Shaping a minibinder against an Acinetobacter DUF3887 protein

The surface this binder covers runs across the face of a beta sheet, over an exposed edge strand and onto the helices beside it. It belongs to a DUF3887 domain-containing protein from Acinetobacter, and it mixes hydrophobic patches with charged and polar side chains. The binder is a mostly helical protein of 94 residues.

Target sequence: MKKILTVLICGFLLGACGNSAQKQAEESQKAEKLLQQQENAAQMTYNALQSNNLDQIKKYTTAHCYELIHAKPDVLKQMQELIPKQDFKEKILIARTASDTQDMKNKQNLVLGYEYKYEGKSIIYFVEFNTKDDFSKVDDIKIQEKLS

Starting binder: DEEEEIKFYGLNERGFSLDALEELVDAYDDENVVEYLFFIAASGYRRAEEREEDEEAKERRIRILRRALRRLRRMGNRQYRRLARRFYRLLREQ

Predicted starting complex, target first:
């Protein structure tokens, strides 16, 4: 009887905690999946700039960002020429806005800044994601050669 | 290459959000990050003039630029004097 009652109490508590924990796990999984999509979009956009792959740029950027990229072919060419054609040796996240802010009405952007290290130089690559459009796609880009 | 300016290549778009720039300008001690944020904010300041943004947005950009310069000075950034002159030139053009 004591063992049966303990099992029932644990089962009931597990059920209640399971629902709350399951919702928290699902929300955490969605947030992790979104961040992975954003990190992937940042990387795939970088690769597409390097290779001048407009279809891939369109896939991973917002309509707003793509229209600006497409309207400025000289700027796109400068970005492409800046990025070494070889694979990077190391990618480092050097800056990120606080993605875990609890105030969702005030959290309307994510900025990711990367250093891509090559032999002899680095590229500083910043992107912004914006909830006003598809939050999983790159909405703005800034890129610069790092001086040693 | 010591003679060349530090160059950034951007899309000349509307710039990153002011909330993000205000957060980032104080968040990192890497002088290259702070310097890059200065260039982003300075570029947005000129575009704010073209877009006729309100005075509050312009004042926020000025505070970001000034804060970035103060941090670059404390870091001993080699470009500080040139960036400071660029900043004050931007202010006079107002």
């Amino acid at each position: 009887m004591k063992k049966i009652l303990t099992v029932l109490i644990c089962g009931f508590l597990l059920g209640a905690c399971g629902n709350s924990a399951q919702k928290q796990a699902e929300e955490s999984q969605k947030a992790e999946k979104l961040l992975q999509q954003q990190e992937n979009a940042a990387q795939m956009t970088y690769n597409a700039l390097q290779s001048n792959n407009l279809d891939q740029i369109k896939k991973y950027t917002t309509a707003h960002c793509y229209e600006l990229i497409h309207a400025k072919p000289d700027v796109l060419k400068q970005m492409q020429e800046l990025i070494p054609k070889q694979d990077f040796k190391e990618k480092i996240l050097i800056a990120r806005t606080a993605s875990d802010t609890q105030d969702m009405k005030n959290k309307q952007n994510l900025v990711l800044g990367y250093e891509y290290k090559y032999e002899g130089k680095s590229i500083i690559y910043f992107v912004e994601f914006n909830t006003k459009d598809d939050f999983s796609k790159v909405d703005d880009i800034k890129i610069q050669e790092k001086l040693s | 290459d010591e003679e060349e300016e530090i160059k950034f290549y951007g899309l000349n778009e509307r710039g990153f959000s002011l909330d993000a720039l205000e957060e980032l300008v104080d968040a990192y001690d890497d002088e290259n990050v702070v310097e890059y944020l200065f260039f982003i904010a300075a570029s947005g300041y000129r575009r704010a003039e073209e877009r006729e943004e309100d005075e509050e947005a312009k004042e926020r950009r000025i505070r970001i630029l000034r804060r970035a310069l103060r941090r670059l000075r404390r870091m001993g950034n080699r470009q500080y004097r040139r960036l400071a002159r660029r900043f004050y030139r931007l202010l006079r053009e107002q």

All structures and outcomes here come from computed models of the interface, not from measurements. Every mutation is in the binder, and each design is compared with the baseline, the best design so far.

1. How would you classify the effect on binding of alanine 20 to histidine with asparagine 32 to leucine? Ala20, in the binder's first helix, grazes target Thr97, Val111 and Glu128, while Asn32, in the second, brushes target Lys146 and Leu147. Prediction: greatly decreased. No reliable bound arrangement emerges. Histidine may be too bulky to sit against the sheet, but its effect cannot be separated from the leucine's.

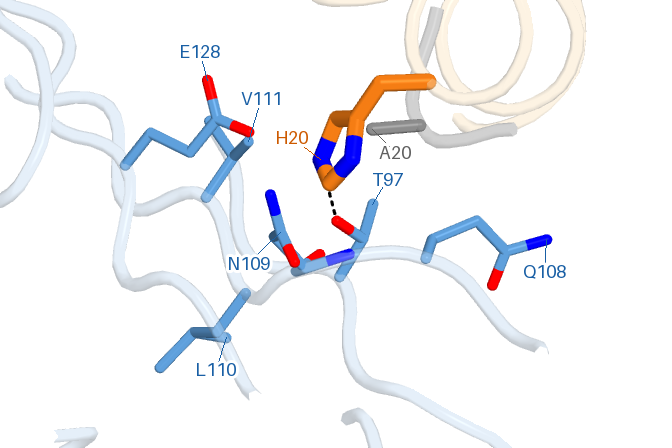
Alanine 20 to histidine near target Thr97, Val111 and Glu128, with the old side chain gray, the new one orange and target residues blue. Here and below, any dashes link polar atoms that lie close in one sampled model; the discussion ignores those that don't recur across predictions.

2. What outcome would you expect from lysine 7 to arginine, glycine 15 to lysine, phenylalanine 16 to tyrosine and serine 17 to tyrosine? All lie in loops, and Lys7 and Gly15 make only glancing contact. Phe16 nestles among target Val111, Phe126, Val127, Glu128, Asp140 and Lys142, and Ser17 hydrogen-bonds to target Asn109 and Glu128. Prediction: probably much weaker binding. The binder cannot be placed with confidence, perhaps because larger side chains overcrowd a closely fitted loop.

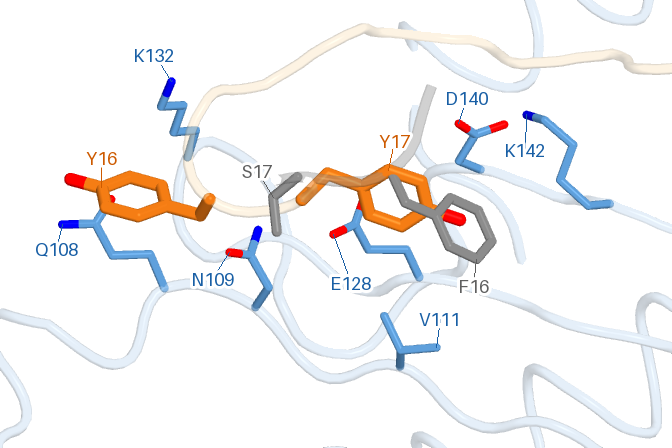
Phenylalanine 16 and serine 17 to tyrosine, overlaid on the baseline pose near target Asn109, Val111, Glu128 and Lys142.

3. Would you keep or drop alanine 20 to tyrosine with tyrosine 36 to alanine? Ala20 only skims the sheet, whereas Tyr36, in the second helix, rests on target Ile124, Phe126 and Gln144. Prediction: drop it, as binding suffers badly. The model finds no convincing complex. Stripping a ring from a hydrophobic patch and adding one where space may be short could both contribute.

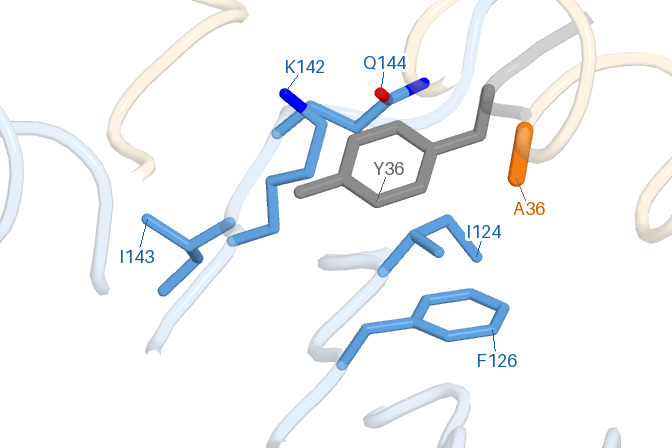
Tyrosine 36 to alanine beside target Ile124, Phe126 and Gln144.

4. Do leucine 11 to histidine, arginine 14 to histidine, phenylalanine 16 to leucine and tyrosine 36 to leucine make a better binder? In the loop, Leu11 contacts target Ile69, Met79 and Ile141, and Arg14 touches target His64 and forms a salt bridge with target Asp139. Both aromatic residues cover the sheet. Prediction: no, a far worse one. There is no trustworthy pose to inspect, but the combination plausibly sacrifices both hydrophobic packing and a charge pair.

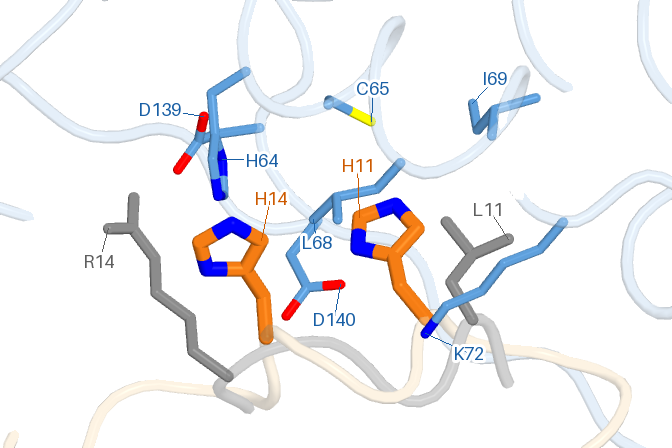
Leucine 11 and arginine 14 to histidine, overlaid on the baseline pose near target His64, Ile69 and Asp139.

5. Is the effect on affinity positive, negative or null for lysine 7 to arginine, glycine 10 to serine, asparagine 32 to aspartate and tyrosine 36 to phenylalanine? Lys7, Asn32 and the strand residue Gly10 scarcely reach the target, while Tyr36 lies on target Ile124, Phe126 and Gln144. Prediction: positive, and all four mutations enter the baseline. Arg7 meets target Leu82 and, despite the nearby positive charge of target Lys121, forms a salt bridge and a backbone hydrogen bond with target Glu145. Ser10 hydrogen-bonds to target Lys142. Asp32 pairs with target Lys146, though it also nears the target's negative Glu115. Phe36 keeps the old ring's partners and adds target Lys142 and Ile143. Elsewhere, binder Asn12 gains a backbone hydrogen bond to target Asp140, and binder Arg14 leaves target His64. New polar pairings and broader packing probably help, but no single mutation can claim the gain.

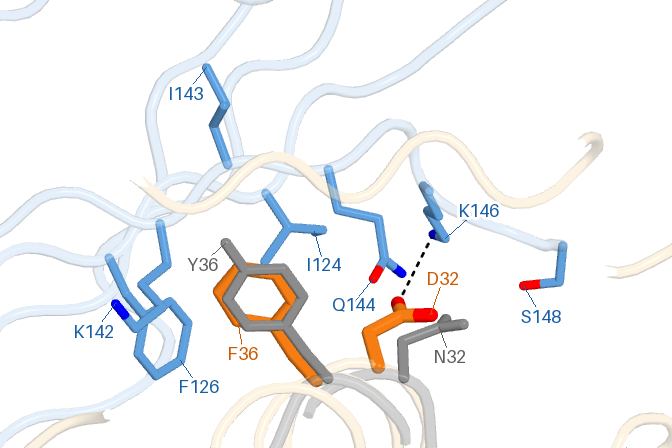
Tyrosine 36 to phenylalanine and asparagine 32 to aspartate, with target Ile124, Phe126, Lys142 and Lys146.

6. What verdict would you give glutamate 23 to arginine with phenylalanine 39 to asparagine? From the first helix, Glu23 lies against target Thr97 and Ala98, hydrogen-bonding to the latter's backbone and to target Gln108. Phe39, in the second helix, covers target Gln144 and Leu147. Prediction: unfavourable, with binding falling sharply. Arg23 keeps target Thr97 and Gln108 but trades the Ala98 bond for one to the backbone of target Asn109. Asn39 hydrogen-bonds to target Gln144 and lets go of Leu147. Arginine's side chain cannot accept hydrogen bonds as glutamate's does, which may matter, although this pair alone cannot assign the loss.

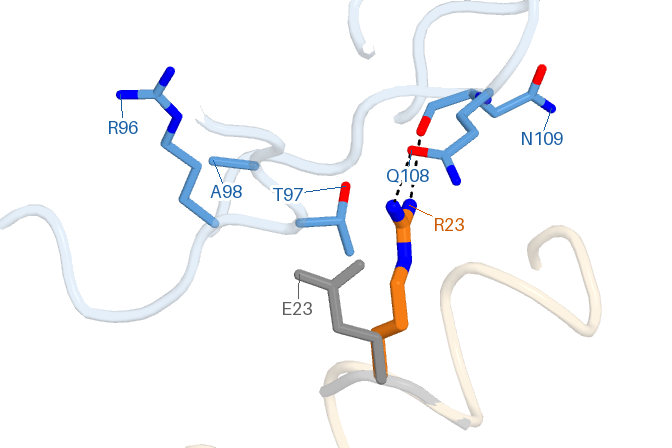
Glutamate 23 to arginine near target Thr97, Ala98, Gln108 and Asn109.

7. Is binding increased, decreased or unchanged by phenylalanine 8 to leucine with phenylalanine 39 to isoleucine? Phe8, on the binder's strand, lies across target Lys142 and Gln144, and Phe39 touches target Gln144 and Leu147. Prediction: decreased. Both smaller side chains lose target Gln144, and binder Arg7 loses its salt bridge and its contact with target Leu82. A flat ring at position 8 may cover the edge strand's long side chains better than a branched group can.

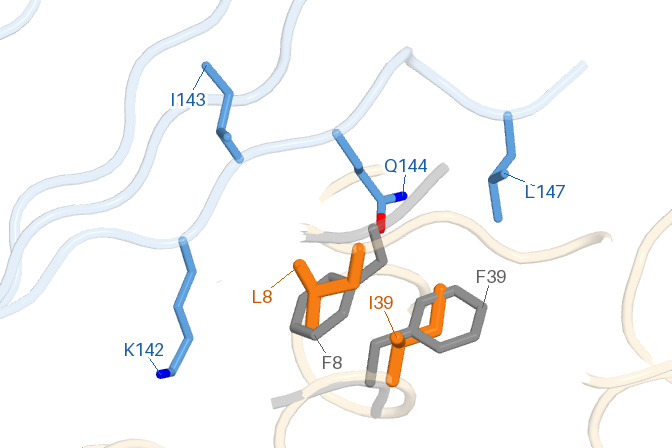
Phenylalanine 8 to leucine and phenylalanine 39 to isoleucine, with target Lys142, Gln144 and Leu147.

8. What would you expect from arginine 14 to alanine, serine 17 to histidine, glutamate 23 to isoleucine and leucine 37 to arginine? Arg14 now has no consistent target partner, and Leu37, in the second helix, just reaches target Phe126. Ser17 touches target Asn109 and makes a backbone hydrogen bond to target Glu128, while Glu23 bonds to target Ala98 and Gln108. Prediction: probably greatly diminished binding. No dependable complex is modelled. Isoleucine cannot replace glutamate's hydrogen bonds, and a charge at position 37 might disturb the binder's own fold.

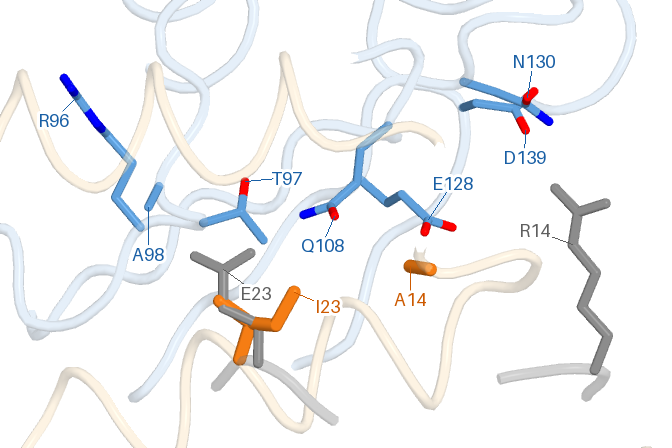
Glutamate 23 to isoleucine and arginine 14 to alanine, overlaid on the baseline pose near target Thr97, Ala98, Gln108 and Asp139.

9. Would you keep a design with arginine 7 to leucine, serine 17 to proline, aspartate 32 to proline and glutamate 35 to tryptophan? Arg7 and Asp32 form salt bridges with target Glu145 and Lys146, Ser17 has its backbone bond to target Glu128, and Glu35, in the second helix, grazes target Leu147. Prediction: drop it, since binding suffers heavily. The binder's position becomes uncertain. Neither salt bridge is possible any longer, and proline, which lacks a backbone amide hydrogen, could distort both loop and helix.

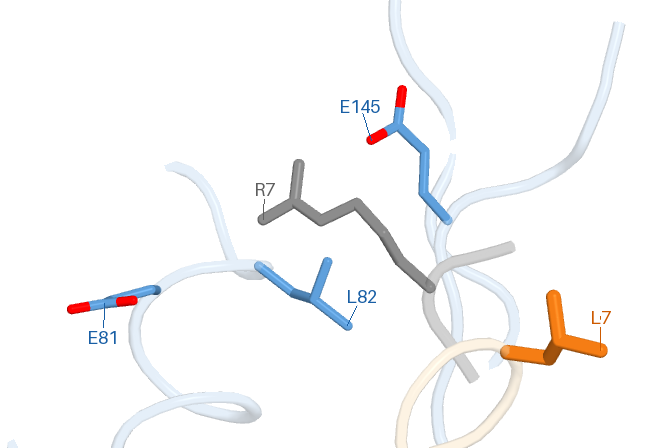
Arginine 7 to leucine beside target Glu81, Leu82 and Glu145.

10. Is the binder improved by arginine 7 to asparagine, phenylalanine 16 to glycine, valine 33 to leucine and glutamate 35 to aspartate? Arg7 reaches target Leu82 and Glu145, and Phe16 fills the patch around target Val111 and Phe126. In the second helix, Val33 sits on target Ile94 and Ala95, while Glu35 hardly engages. Prediction: no, it is much worse. Asn7 keeps the backbone bond to target Glu145 without the salt bridge, and Gly16 all but vacates the patch. Those losses probably outweigh new contacts such as Leu33 against target Ile124 and Asp35's hydrogen bond to target Gln144.

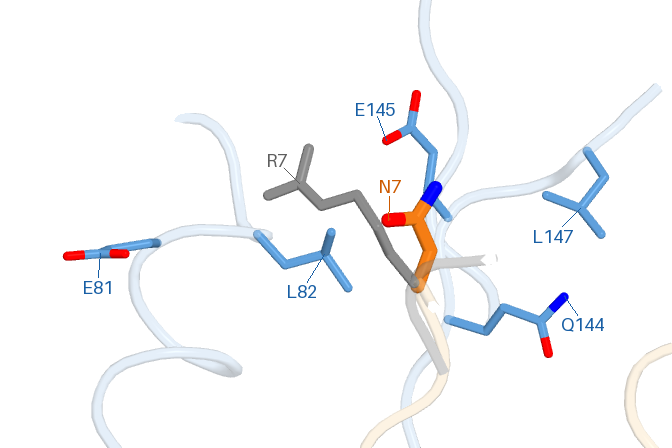
Arginine 7 to asparagine near target Leu82, Gln144 and Glu145.

11. Does phenylalanine 8 to histidine with glutamate 35 to methionine have a positive, negative or null effect on affinity? Phe8 spans target Lys142 and Gln144, and Glu35 lightly touches target Leu147. Prediction: negative. His8 retains only target Gln144, Met35 finds no lasting partner, and binder Phe39 slips off target Leu147. As in design 7, the replacement at position 8 reaches just one side of its site, suggesting that phenylalanine's breadth matters.

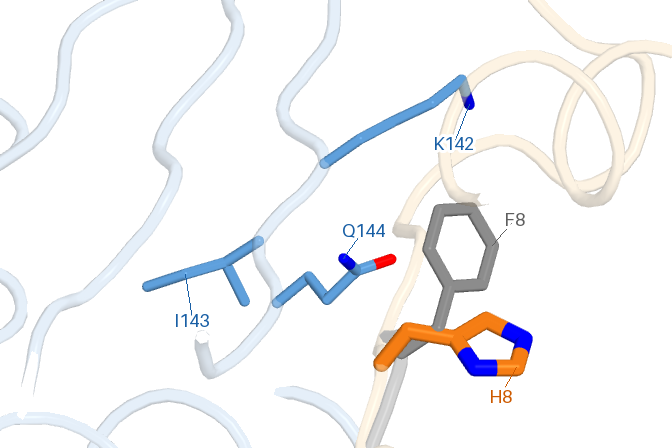
Phenylalanine 8 to histidine beside target Lys142, Ile143 and Gln144.

12. How would you judge phenylalanine 39 to asparagine with glycine 44 to alanine? Phe39 leans on target Gln144 and Leu147, while Gly44, further along the same helix, has no regular target contact. Prediction: favourable, with binding going up, and both mutations join the baseline. Asn39 exchanges the ring's packing for a hydrogen bond to target Gln144. Ala44 remains off the interface, but alanine favours helices more than glycine does and may steady this one. Asn39 also appears in design 6, so Arg23 now looks the likelier cause of that loss.

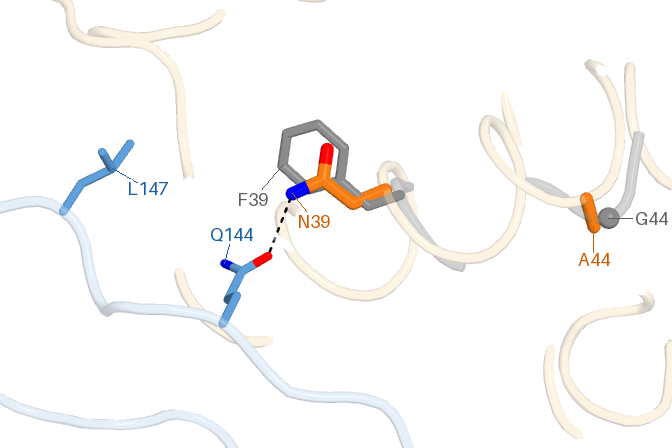
Phenylalanine 39 to asparagine and glycine 44 to alanine, with target Gln144 and Leu147.

13. How would you classify binding after tyrosine 9 to leucine, glutamate 13 to lysine, phenylalanine 16 to leucine and glutamate 35 to serine? Tyr9, on the strand, pairs its backbone with target Ile143 and contacts target Gln78, Met79 and Leu82. In this baseline, loop residue Glu13 forms a salt bridge with target Lys72, Phe16 occupies its usual patch, and Glu35 rests on target Leu147. Prediction: strongly decreased. Leu9 loses target Leu82, Lys13 gives up the salt bridge, Leu16 loses target Phe126, Val127 and Asp140, and Ser35 makes little contact. Binder Arg7's salt bridge also disappears. Thinner packing and lost charge pairs probably share the blame.

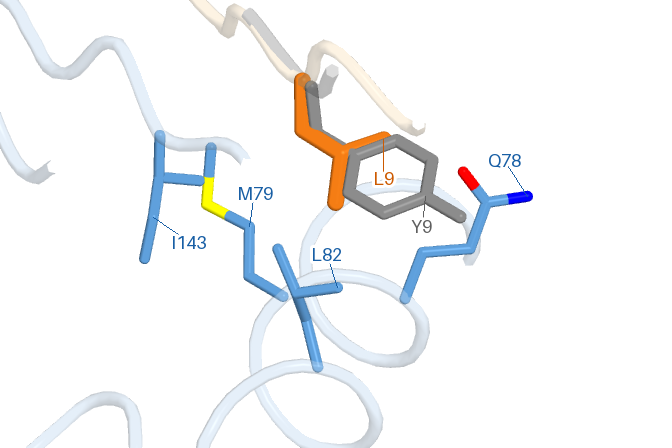
Tyrosine 9 to leucine among target Gln78, Met79, Leu82 and Ile143.

14. What is the expected outcome of isoleucine 6 to proline with leucine 11 to alanine? Loop residue Ile6 touches target Gln144 and Leu147. Leu11 now sits against target Leu68 and Ile69, with backbone hydrogen bonds to target Lys72 and Ile141. Prediction: probably diminished binding. Pro6 preserves the old contacts and adds target Glu145. Ala11 touches target Ile69 and Ile141 and keeps the latter's backbone bond, but loses target Leu68 and Lys72. A methyl group seems too small for this hydrophobic site.

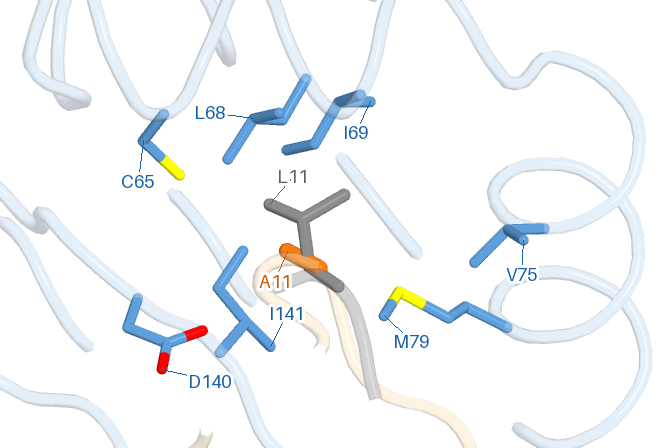
Leucine 11 to alanine among target Leu68, Ile69, Met79 and Ile141.

15. Would you keep or drop leucine 11 to alanine with lysine 58 to arginine? Leu11 again starts against target Leu68 and Ile69, while Lys58, in the third helix, has no persistent target contact. Prediction: drop it, because binding suffers. Ala11 again loses target Leu68 and Lys72, and binder Tyr9 no longer packs against target Ile143. Arg58 stays clear of the target, so this design and the previous one both point to the shortened side chain at position 11 as the likely cause.

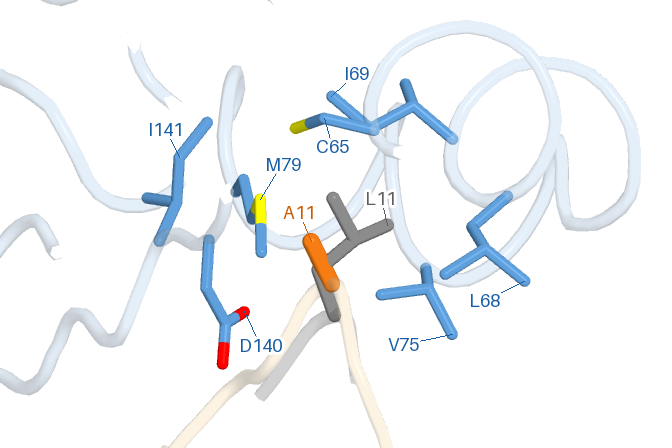
Leucine 11 to alanine, with target Cys65, Leu68, Ile69 and Ile141.

The best design overall is design 12, which has a confidently modelled interface and better predicted binding than the start. It carries Arg7, Ser10, Asp32 and Phe36 from design 5, plus Asn39 and Ala44.

Final binder: DEEEEIRFYSLNERGFSLDALEELVDAYDDEDVVEFLFNIAASAYRRAEEREEDEEAKERRIRILRRALRRLRRMGNRQYRRLARRFYRLLREQ

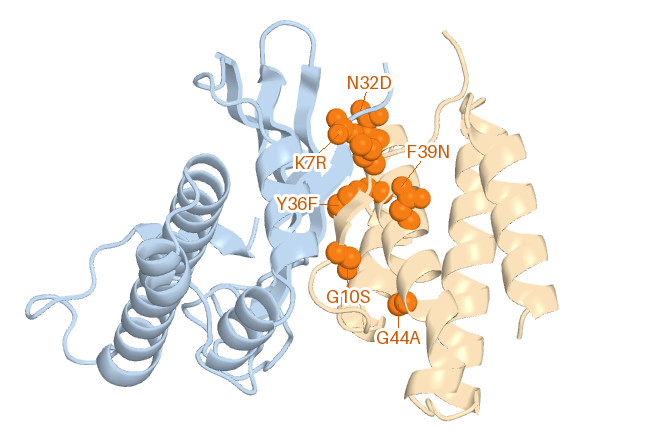
The final complex, with the target pale blue, the binder pale orange and side chains that differ from the start as orange spheres.

So what does this target want? The predictions favour a binder whose backbone pairs with the target's edge strand at Ile141, Ile143 and Glu145, with substantial hydrophobic side chains on either side. Binder Tyr9 and Leu11 reach the target's helices, Phe8 spans target Lys142 and Gln144, and Phe16 and Phe36 cover the sheet around target Phe126.

Around that core, the models favour matched polar partners: binder Arg7 for target Glu145, acidic residues at binder positions 13 and 32 for target Lys72 and Lys146, and binder Glu23 for target Ala98 and Gln108. Small hydrogen-bonding side chains suit binder positions 10, 17 and 39, and alanine at 44 may support the helix. The predictions argue against shrinking the hydrophobic anchors, reversing those charges, crowding binder positions 17 and 20, or putting proline at 17 and 32. Because every design changes several residues at once, these preferences remain inferences from combinations.